# Designing a minibinder for a DUF4258 domain-containing protein

A phenylalanine on a helix, beside a beta strand and among charged side chains, marks the binding site on our target, a DUF4258 domain-containing protein. The binder is a 76-residue minibinder. Every structure and binding effect described here is computed; none is measured.

Target sequence: MDSPSNRSRTLSEVIPDFGFHKITIRRHAFEQMYIRRISEDDIEEIILTGKVIEQYPDDYPLPSYLICGFARARMLHVVAAFNCDAGDIIVITAYEPDDDHFVSGKTRREL

Starting binder: MSLKDKVELVFDKAIKNKLTFKEVVEKLKELAKKYSSENIKLEIDPEKGSIFIAVKNDDGDEYYFLFRKKNSKKLQ

In silico complex, binder last:
């Protein structure tokens, strides 16, 4: 377990009044999930229990987040935007992290 | 109004507590009857209180929604 004082926090700790009622997945993201054998339930588990490892506050039209967690014993990354007015999580992409871009799936390598 | 927008309007009403889970299901089934199975597919899990719906708009864009009304004992 990483240090309790580091910046690894859940979405509910990062976003005030965090809550959602639906997850929206566009066709491209859904196709990538199918190829990678990632289910909608996996996405929801990562959203609820994962840790925010990067934030993209300048993303348009909504800020987005990189969340890392485990579903069915697989480490997954989910990139998602949050529309707080609609209670909607919009999935941009999902994948298993690789060593080329991240150390232990959590720390982006500088290239 | 696109089909995706019509589906989202149903979910928006549910989020604002203007529709029960059963009413959401009824309205989505009405939409599914109006459109071909290529444009809208609906799967309901009453035990989890969840709805999965796949939507294809006229422009060919496809959207997939997993809806679960949070923390409601009325989801049964």
């Amino acid at each position: 377990m990483d240090s309790p004082s580091n910046r690894s926090r859940t979405l509910s700790e990062v976003i005030p009044d965090f809550g959602f009622h639906k997850i929206t997945i566009r066709r491209h993201a859904f196709e990538q999930m199918y190829i990678r054998r990632i289910s909608e339930d996996d996405i929801e588990e990562i959203i609820l229990t994962g840790k925010v490892i990067e934030q993209y506050p300048d993303d348009y039209p909504l800020p987005s987040y990189l969340i890392c967690g485990f579903a069915r014993a697989r480490m997954l990354h989910v990139v998602a935007a949050f529309n707080c007015d609609a209670g909607d999580i919009i999935v941009i992409t999902a994948y298993e992290p690789d060593d080329d871009h991240f150390v232990s799936g959590k720390t982006r390598r500088e290239l | 109004m696109s089909l995706k927008d019509k589906v989202e309007l149903v979910f928006d009403k549910a989020i604002k507590n203007k529709l029960t889970f059963k009413e959401v299901v009824e309205k989505l089934k009405e939409l599914a009857k109006k459109y071909s199975s290529e444009n809208i597919k609906l799967e309901i899990d009453p035990e989890k209180g969840s709805i999965f719906i796949a939507v294809k708009n006229d422009d060919g864009d496809e959207y997939y929604f997993l809806f679960r009304k949070k923390n409601s004992k009325k989801l049964q």

The binder's third strand pairs with the target's backbone at H21, I23 and I25, while its first helix meets target K22. Each variant is made from, and compared with, the best design so far, called the reference.

## F52Y/Y64D/F67K

Problem: Binder F52, in strand 2, rests against target F30 and E40. In strand 3, Y64 touches target I25 and F30, and F67 touches H21 and K22. What does F52Y/Y64D/F67K do?

Solution: Predicted affinity falls sharply, and no reliable complex emerges. Replacing two aromatic rings with charges probably strips packing from the pairing strand.

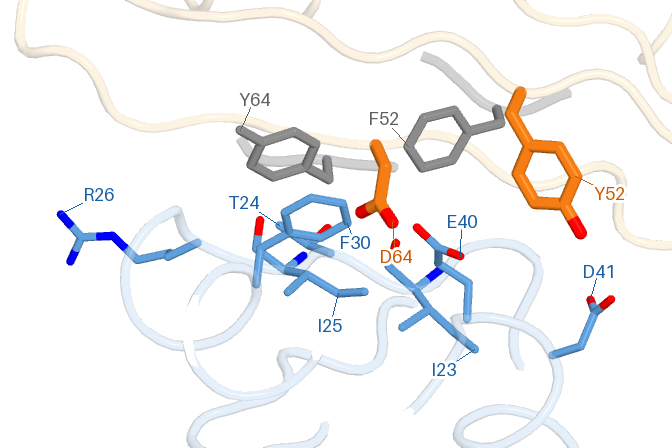
Y64D and F52Y overlaid on the reference pose, with old side chains gray, new ones orange and target residues, including I25, F30 and E40, blue. Only one of the repeated predictions is pictured each time, with dashes for its possible hydrogen bonds; a bond that most other predictions lack is treated as absent in the text.

## K56E/E62G/Y64K

Problem: Binder loop residue K56 has no lasting target contact, while E62 lies against target R27 and bonds to its backbone. Y64 covers target I25 and F30. How does K56E/E62G/Y64K fare?

Solution: Computed binding goes up greatly, making this the reference. The binder shifts, and E56 and K64 form salt bridges with target R27 and E40, respectively. Both G62 and K64 keep their backbone hydrogen bonds, though binder K48 loses its bridge to target D41. Charge matching is a plausible cause, but no single mutation can take the credit.

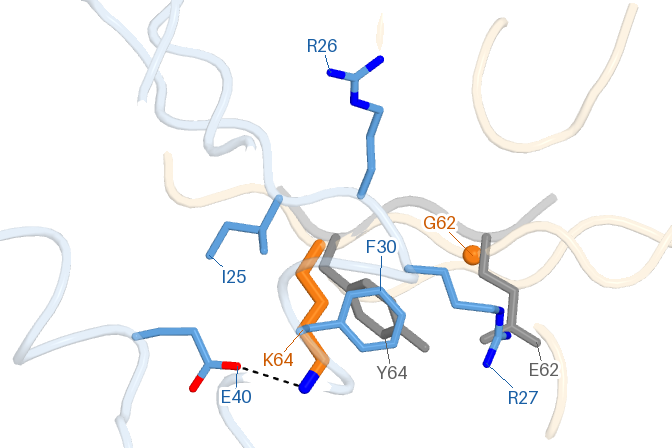
Y64K and E62G beside target R27, F30 and E40.

## Y63F/F65I/K70R

Problem: In strand 3, Y63 touches target R26 and F65 touches target T24. In the following loop, K70 meets target H21. What follows from Y63F/F65I/K70R?

Solution: The variant is predicted to bind more tightly and becomes the reference. R70 forms a salt bridge with target D17, bonds to the G19 backbone and lies along G19 to H21. I65 meets target K22, while F63 only grazes the surface. Arginine's broad charged tip may help secure this end of the strand.

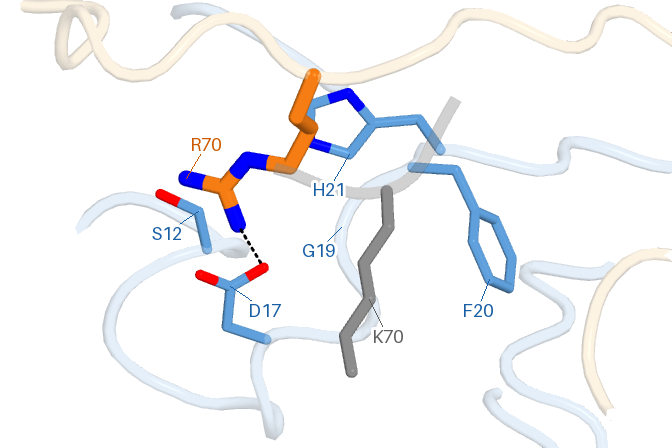
K70R near target D17, G19 and H21, with the old binder overlaid on the new pose.

## K64P/Q76H

Problem: Binder K64 bonds to the backbone of target I25 and bridges to E40. Terminal Q76 makes no persistent contact. What happens with K64P/Q76H?

Solution: Computed binding goes far down, with no dependable pose. Proline lacks both a backbone amide hydrogen and a charge, so it likely disrupts strand pairing as well as the salt bridge.

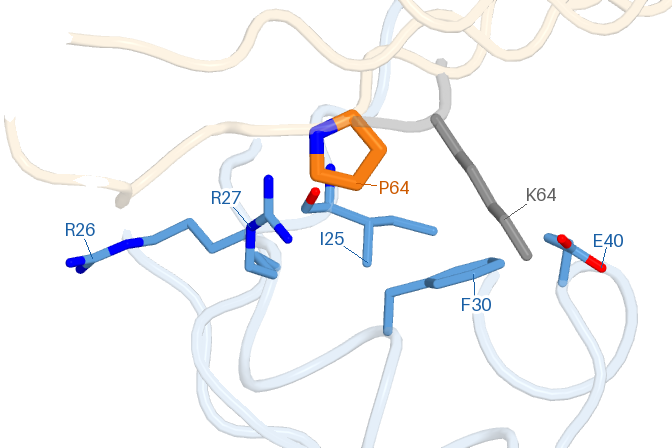
K64P beside target I25, F30 and E40.

## E8D/K18E

Problem: E8, in the binder's first helix, bridges to target K22 but sits near the like-charged D88. Binder loop residue K18 has no regular partner on the target. How does E8D/K18E compare?

Solution: Predicted affinity rises, and both mutations join the reference. D8 has the same neighbours as E8, and E18 makes no lasting contact, so the contacts do not explain the gain.

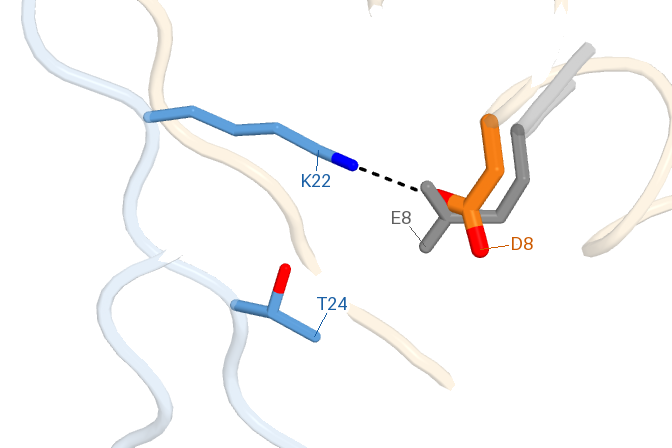
E8D near target K22 and T24.

## F63E/L66V

Problem: In strand 3, F63 only brushes the target, whereas L66 nestles against target I23, E40 and E44. What is the effect of F63E/L66V?

Solution: This variant is far inferior by the score. V66 keeps its backbone bond but loses packing against I23 and E44, and E63 touches target T24. Valine may be too short here, though the new charge could also contribute.

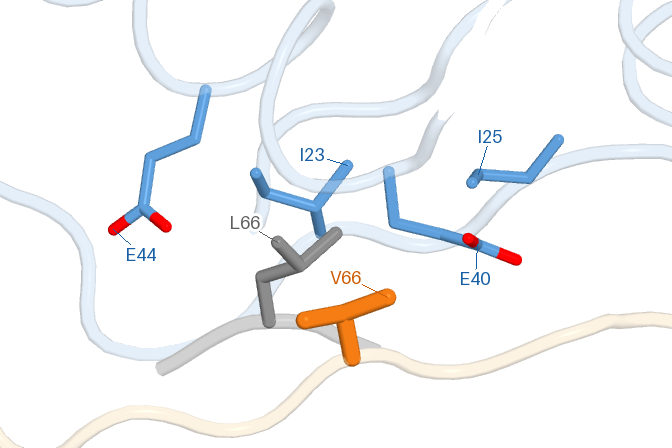
L66V beside target I23, E40 and E44.

## K64Y/K69F

Problem: Binder K64 lies against target F30 and pairs with E40, while K69, further along the strand, skims target G19 and F20. Where does K64Y/K69F lead?

Solution: Predicted affinity falls steeply. The pose shifts, Y64 touches target I25, R27 and F30, and F69 finds no stable contact. The E40 bridge disappears, as does the bond from binder G62 to target R27. This suggests that lysine suits position 64 better than a ring, although K69F clouds the comparison.

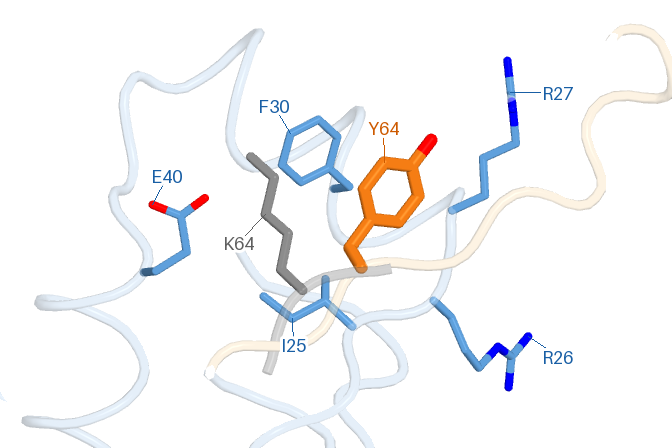
K64Y among target I25, R27, F30 and E40.

## N57F/G62R/R70V

Problem: Binder loop residues N57 and G62 both hydrogen-bond with target R27, and R70 bridges to target D17. What does N57F/G62R/R70V bring?

Solution: The variant is predicted to bind much more weakly and cannot be placed reliably. R62 may repel target R27, and valine cannot supply the D17 bridge.

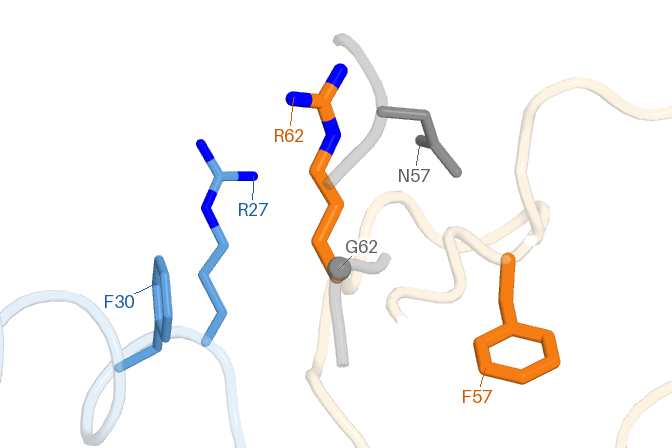
G62R and N57F near target R27 and F30.

## F52H/N57W/G60T

Problem: Binder F52 leans on target E40. In the loop, N57 bonds with target R27, which G60 scarcely reaches. How does F52H/N57W/G60T perform?

Solution: Computed binding goes down heavily, leaving the pose uncertain. Bulkier residues might distort the loop, and histidine offers less hydrophobic surface than phenylalanine.

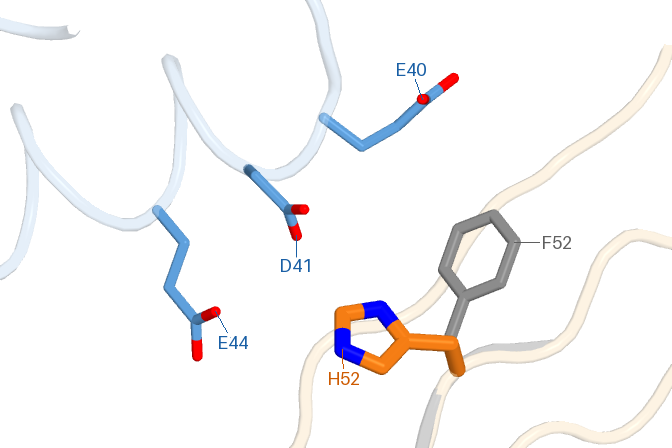
F52H overlaid on the reference pose near target E40, D41 and E44.

## G62T/R70Q

Problem: Flanking strand 3, binder G62 and R70 bond to the backbones of target R27 and G19, and R70 also pairs with D17. What comes of G62T/R70Q?

Solution: Predicted affinity falls. Both backbone bonds survive, and T62 adds a hydrogen bond to R27 and contact with target F30. Neutral Q70 loses the D17 bridge, however, which may outweigh those additions.

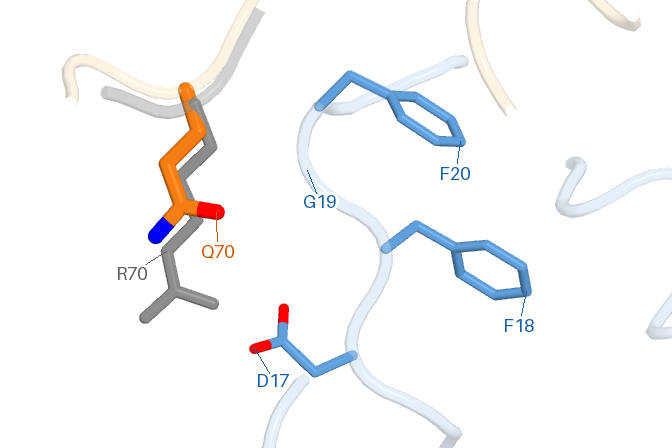
R70Q beside target D17 and G19.

## G62E/I65H/R70K

Problem: Binder I65 sits against target K22 and T24, while G62 bonds to target R27 and R70 bridges to D17. What about G62E/I65H/R70K?

Solution: By the score it is far inferior, and no trustworthy pose is found. E62 and K70 both occur in the starting binder, which does dock, so suspicion falls on polar histidine at a packing position. Its effect is not isolated, however.

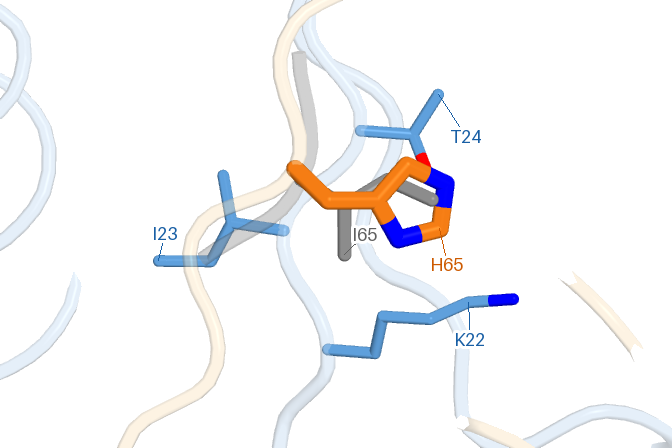
I65H beside target K22, I23 and T24.

## F11D/F67L/R68W

Problem: Binder F11, in helix 1, and F67 both press against target K22, with F67 also touching F20. Binder R68 bonds to the target's H21 backbone and bridges to E44. What does F11D/F67L/R68W change?

Solution: Much weaker binding is predicted, without a credible pose. Losing the rings around K22 and the charge facing E44 is a likely explanation.

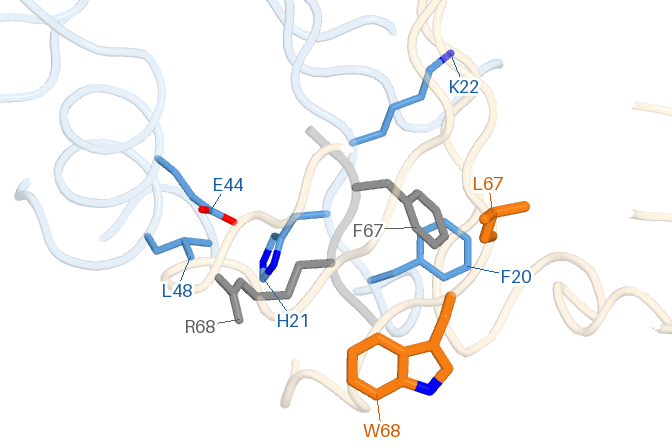
R68W and F67L overlaid on the reference pose near target F20, H21, K22 and E44.

## F52V/K64F/L66E

Problem: Binder F52, K64 and L66 all touch target E40. How does the interface respond to F52V/K64F/L66E?

Solution: Predicted affinity falls a long way, and the binder's placement is unresolved. The mutations remove a positive charge and add a negative one where target E40 and E44 would probably repel it.

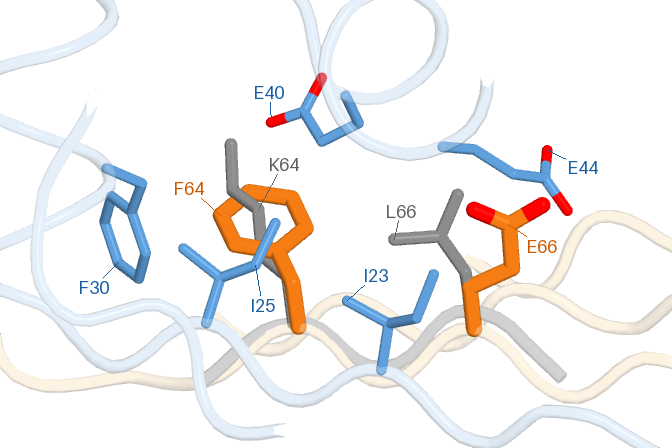
L66E and K64F overlaid on the reference pose near target F30, E40 and E44.

## D61Y/F67Y/K69L

Problem: Binder loop residue D61 bridges to target R26. F67 contacts target F20 and K22, and K69 lightly touches G19 and F20. What results from D61Y/F67Y/K69L?

Solution: Computed binding goes down markedly. Y61 trades the bridge for a backbone hydrogen bond with target R27, Y67 meets H21 instead of F20, and L69 has no lasting contact. Binder D8 also loses its bridge to K22, so lost charge pairs may be responsible.

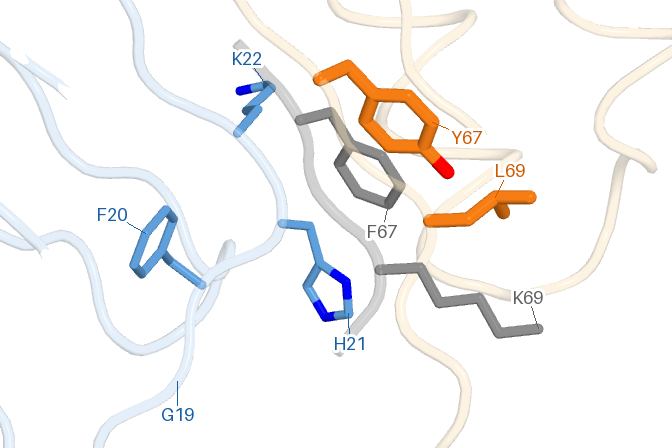
F67Y and K69L along target G19 to K22.

## E56R/I65L/R68K

Problem: Binder E56 now only grazes target R27 and F30. I65 covers target K22 and T24, and R68 pairs with target E44. How does E56R/I65L/R68K turn out?

Solution: It is predicted to bind far more weakly. R56 brings a like charge near R27, L65 loses T24, and K68 loses the E44 bridge. Binder D8 also parts from K22. Besides the repulsion, side-chain shape may matter even where chemical class is preserved.

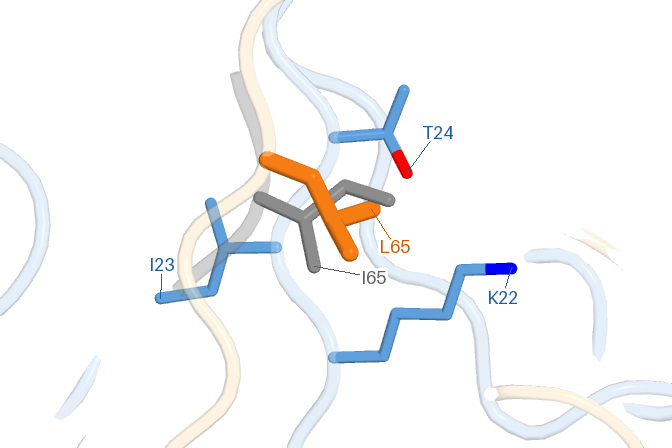
I65L beside target K22 and T24.

## K4S/N57Q/G60D

Problem: K4, in helix 1, lies against the similarly charged target R26. Binder N57 bonds with target R27, which G60 just brushes. What happens with K4S/N57Q/G60D?

Solution: Computed binding goes down. S4 makes no consistent contact, and Q57 and D60 merely skim R27. The lost packing and hydrogen bond may cost more than relieving the repulsion saves.

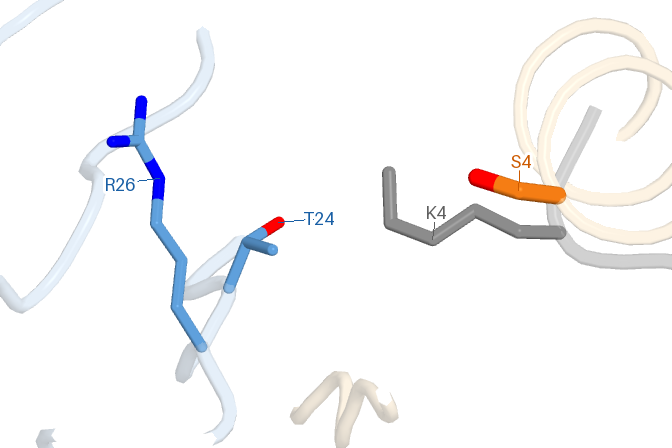
K4S near target T24 and R26.

## The final design and what the target wants

The best design carries E8D/K18E/K56E/E62G/Y63F/Y64K/F65I/K70R. It is predicted to bind far more tightly than the start, with a confidently modelled interface.

Final binder: MSLKDKVDLVFDKAIKNELTFKEVVEKLKELAKKYSSENIKLEIDPEKGSIFIAVENDDGDGFKILFRKRNSKKLQ

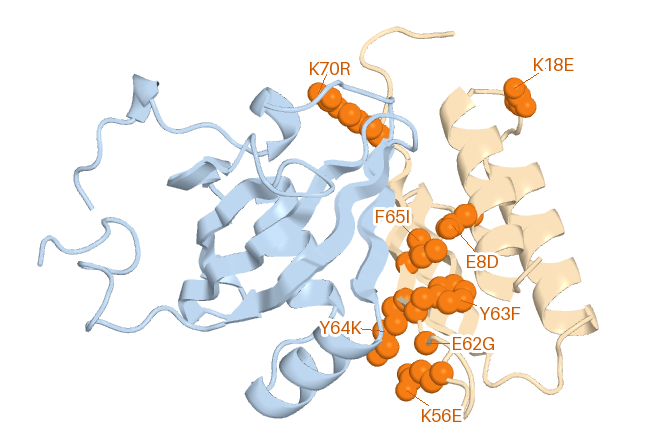
The final complex, with the target pale blue, the binder pale orange and side chains that differ from the start as orange spheres.

The predictions favor backbone bonds from binder positions 62, 64, 66, 68 and 70 to target R27, I25, I23, H21 and G19, respectively. Because mutations come in groups, individual side-chain preferences remain inferences.

The favored charges are lysine at 64 for target E40, arginine at 68 for E44, arginine at 70 for D17, and aspartates at 61 and 8 for R26 and K22. For packing, the predictions favor binder F11, I65 and F67 around target K22, leucine at 66 against I23, and phenylalanine at 52 against E40. Binder N57 and G62 suit the loop beside target R27.

They argue against proline in the pairing strand, acids facing target E40 and E44, bulky or positive residues near R27, and shorter or polar replacements for the side chains that pack in the final design.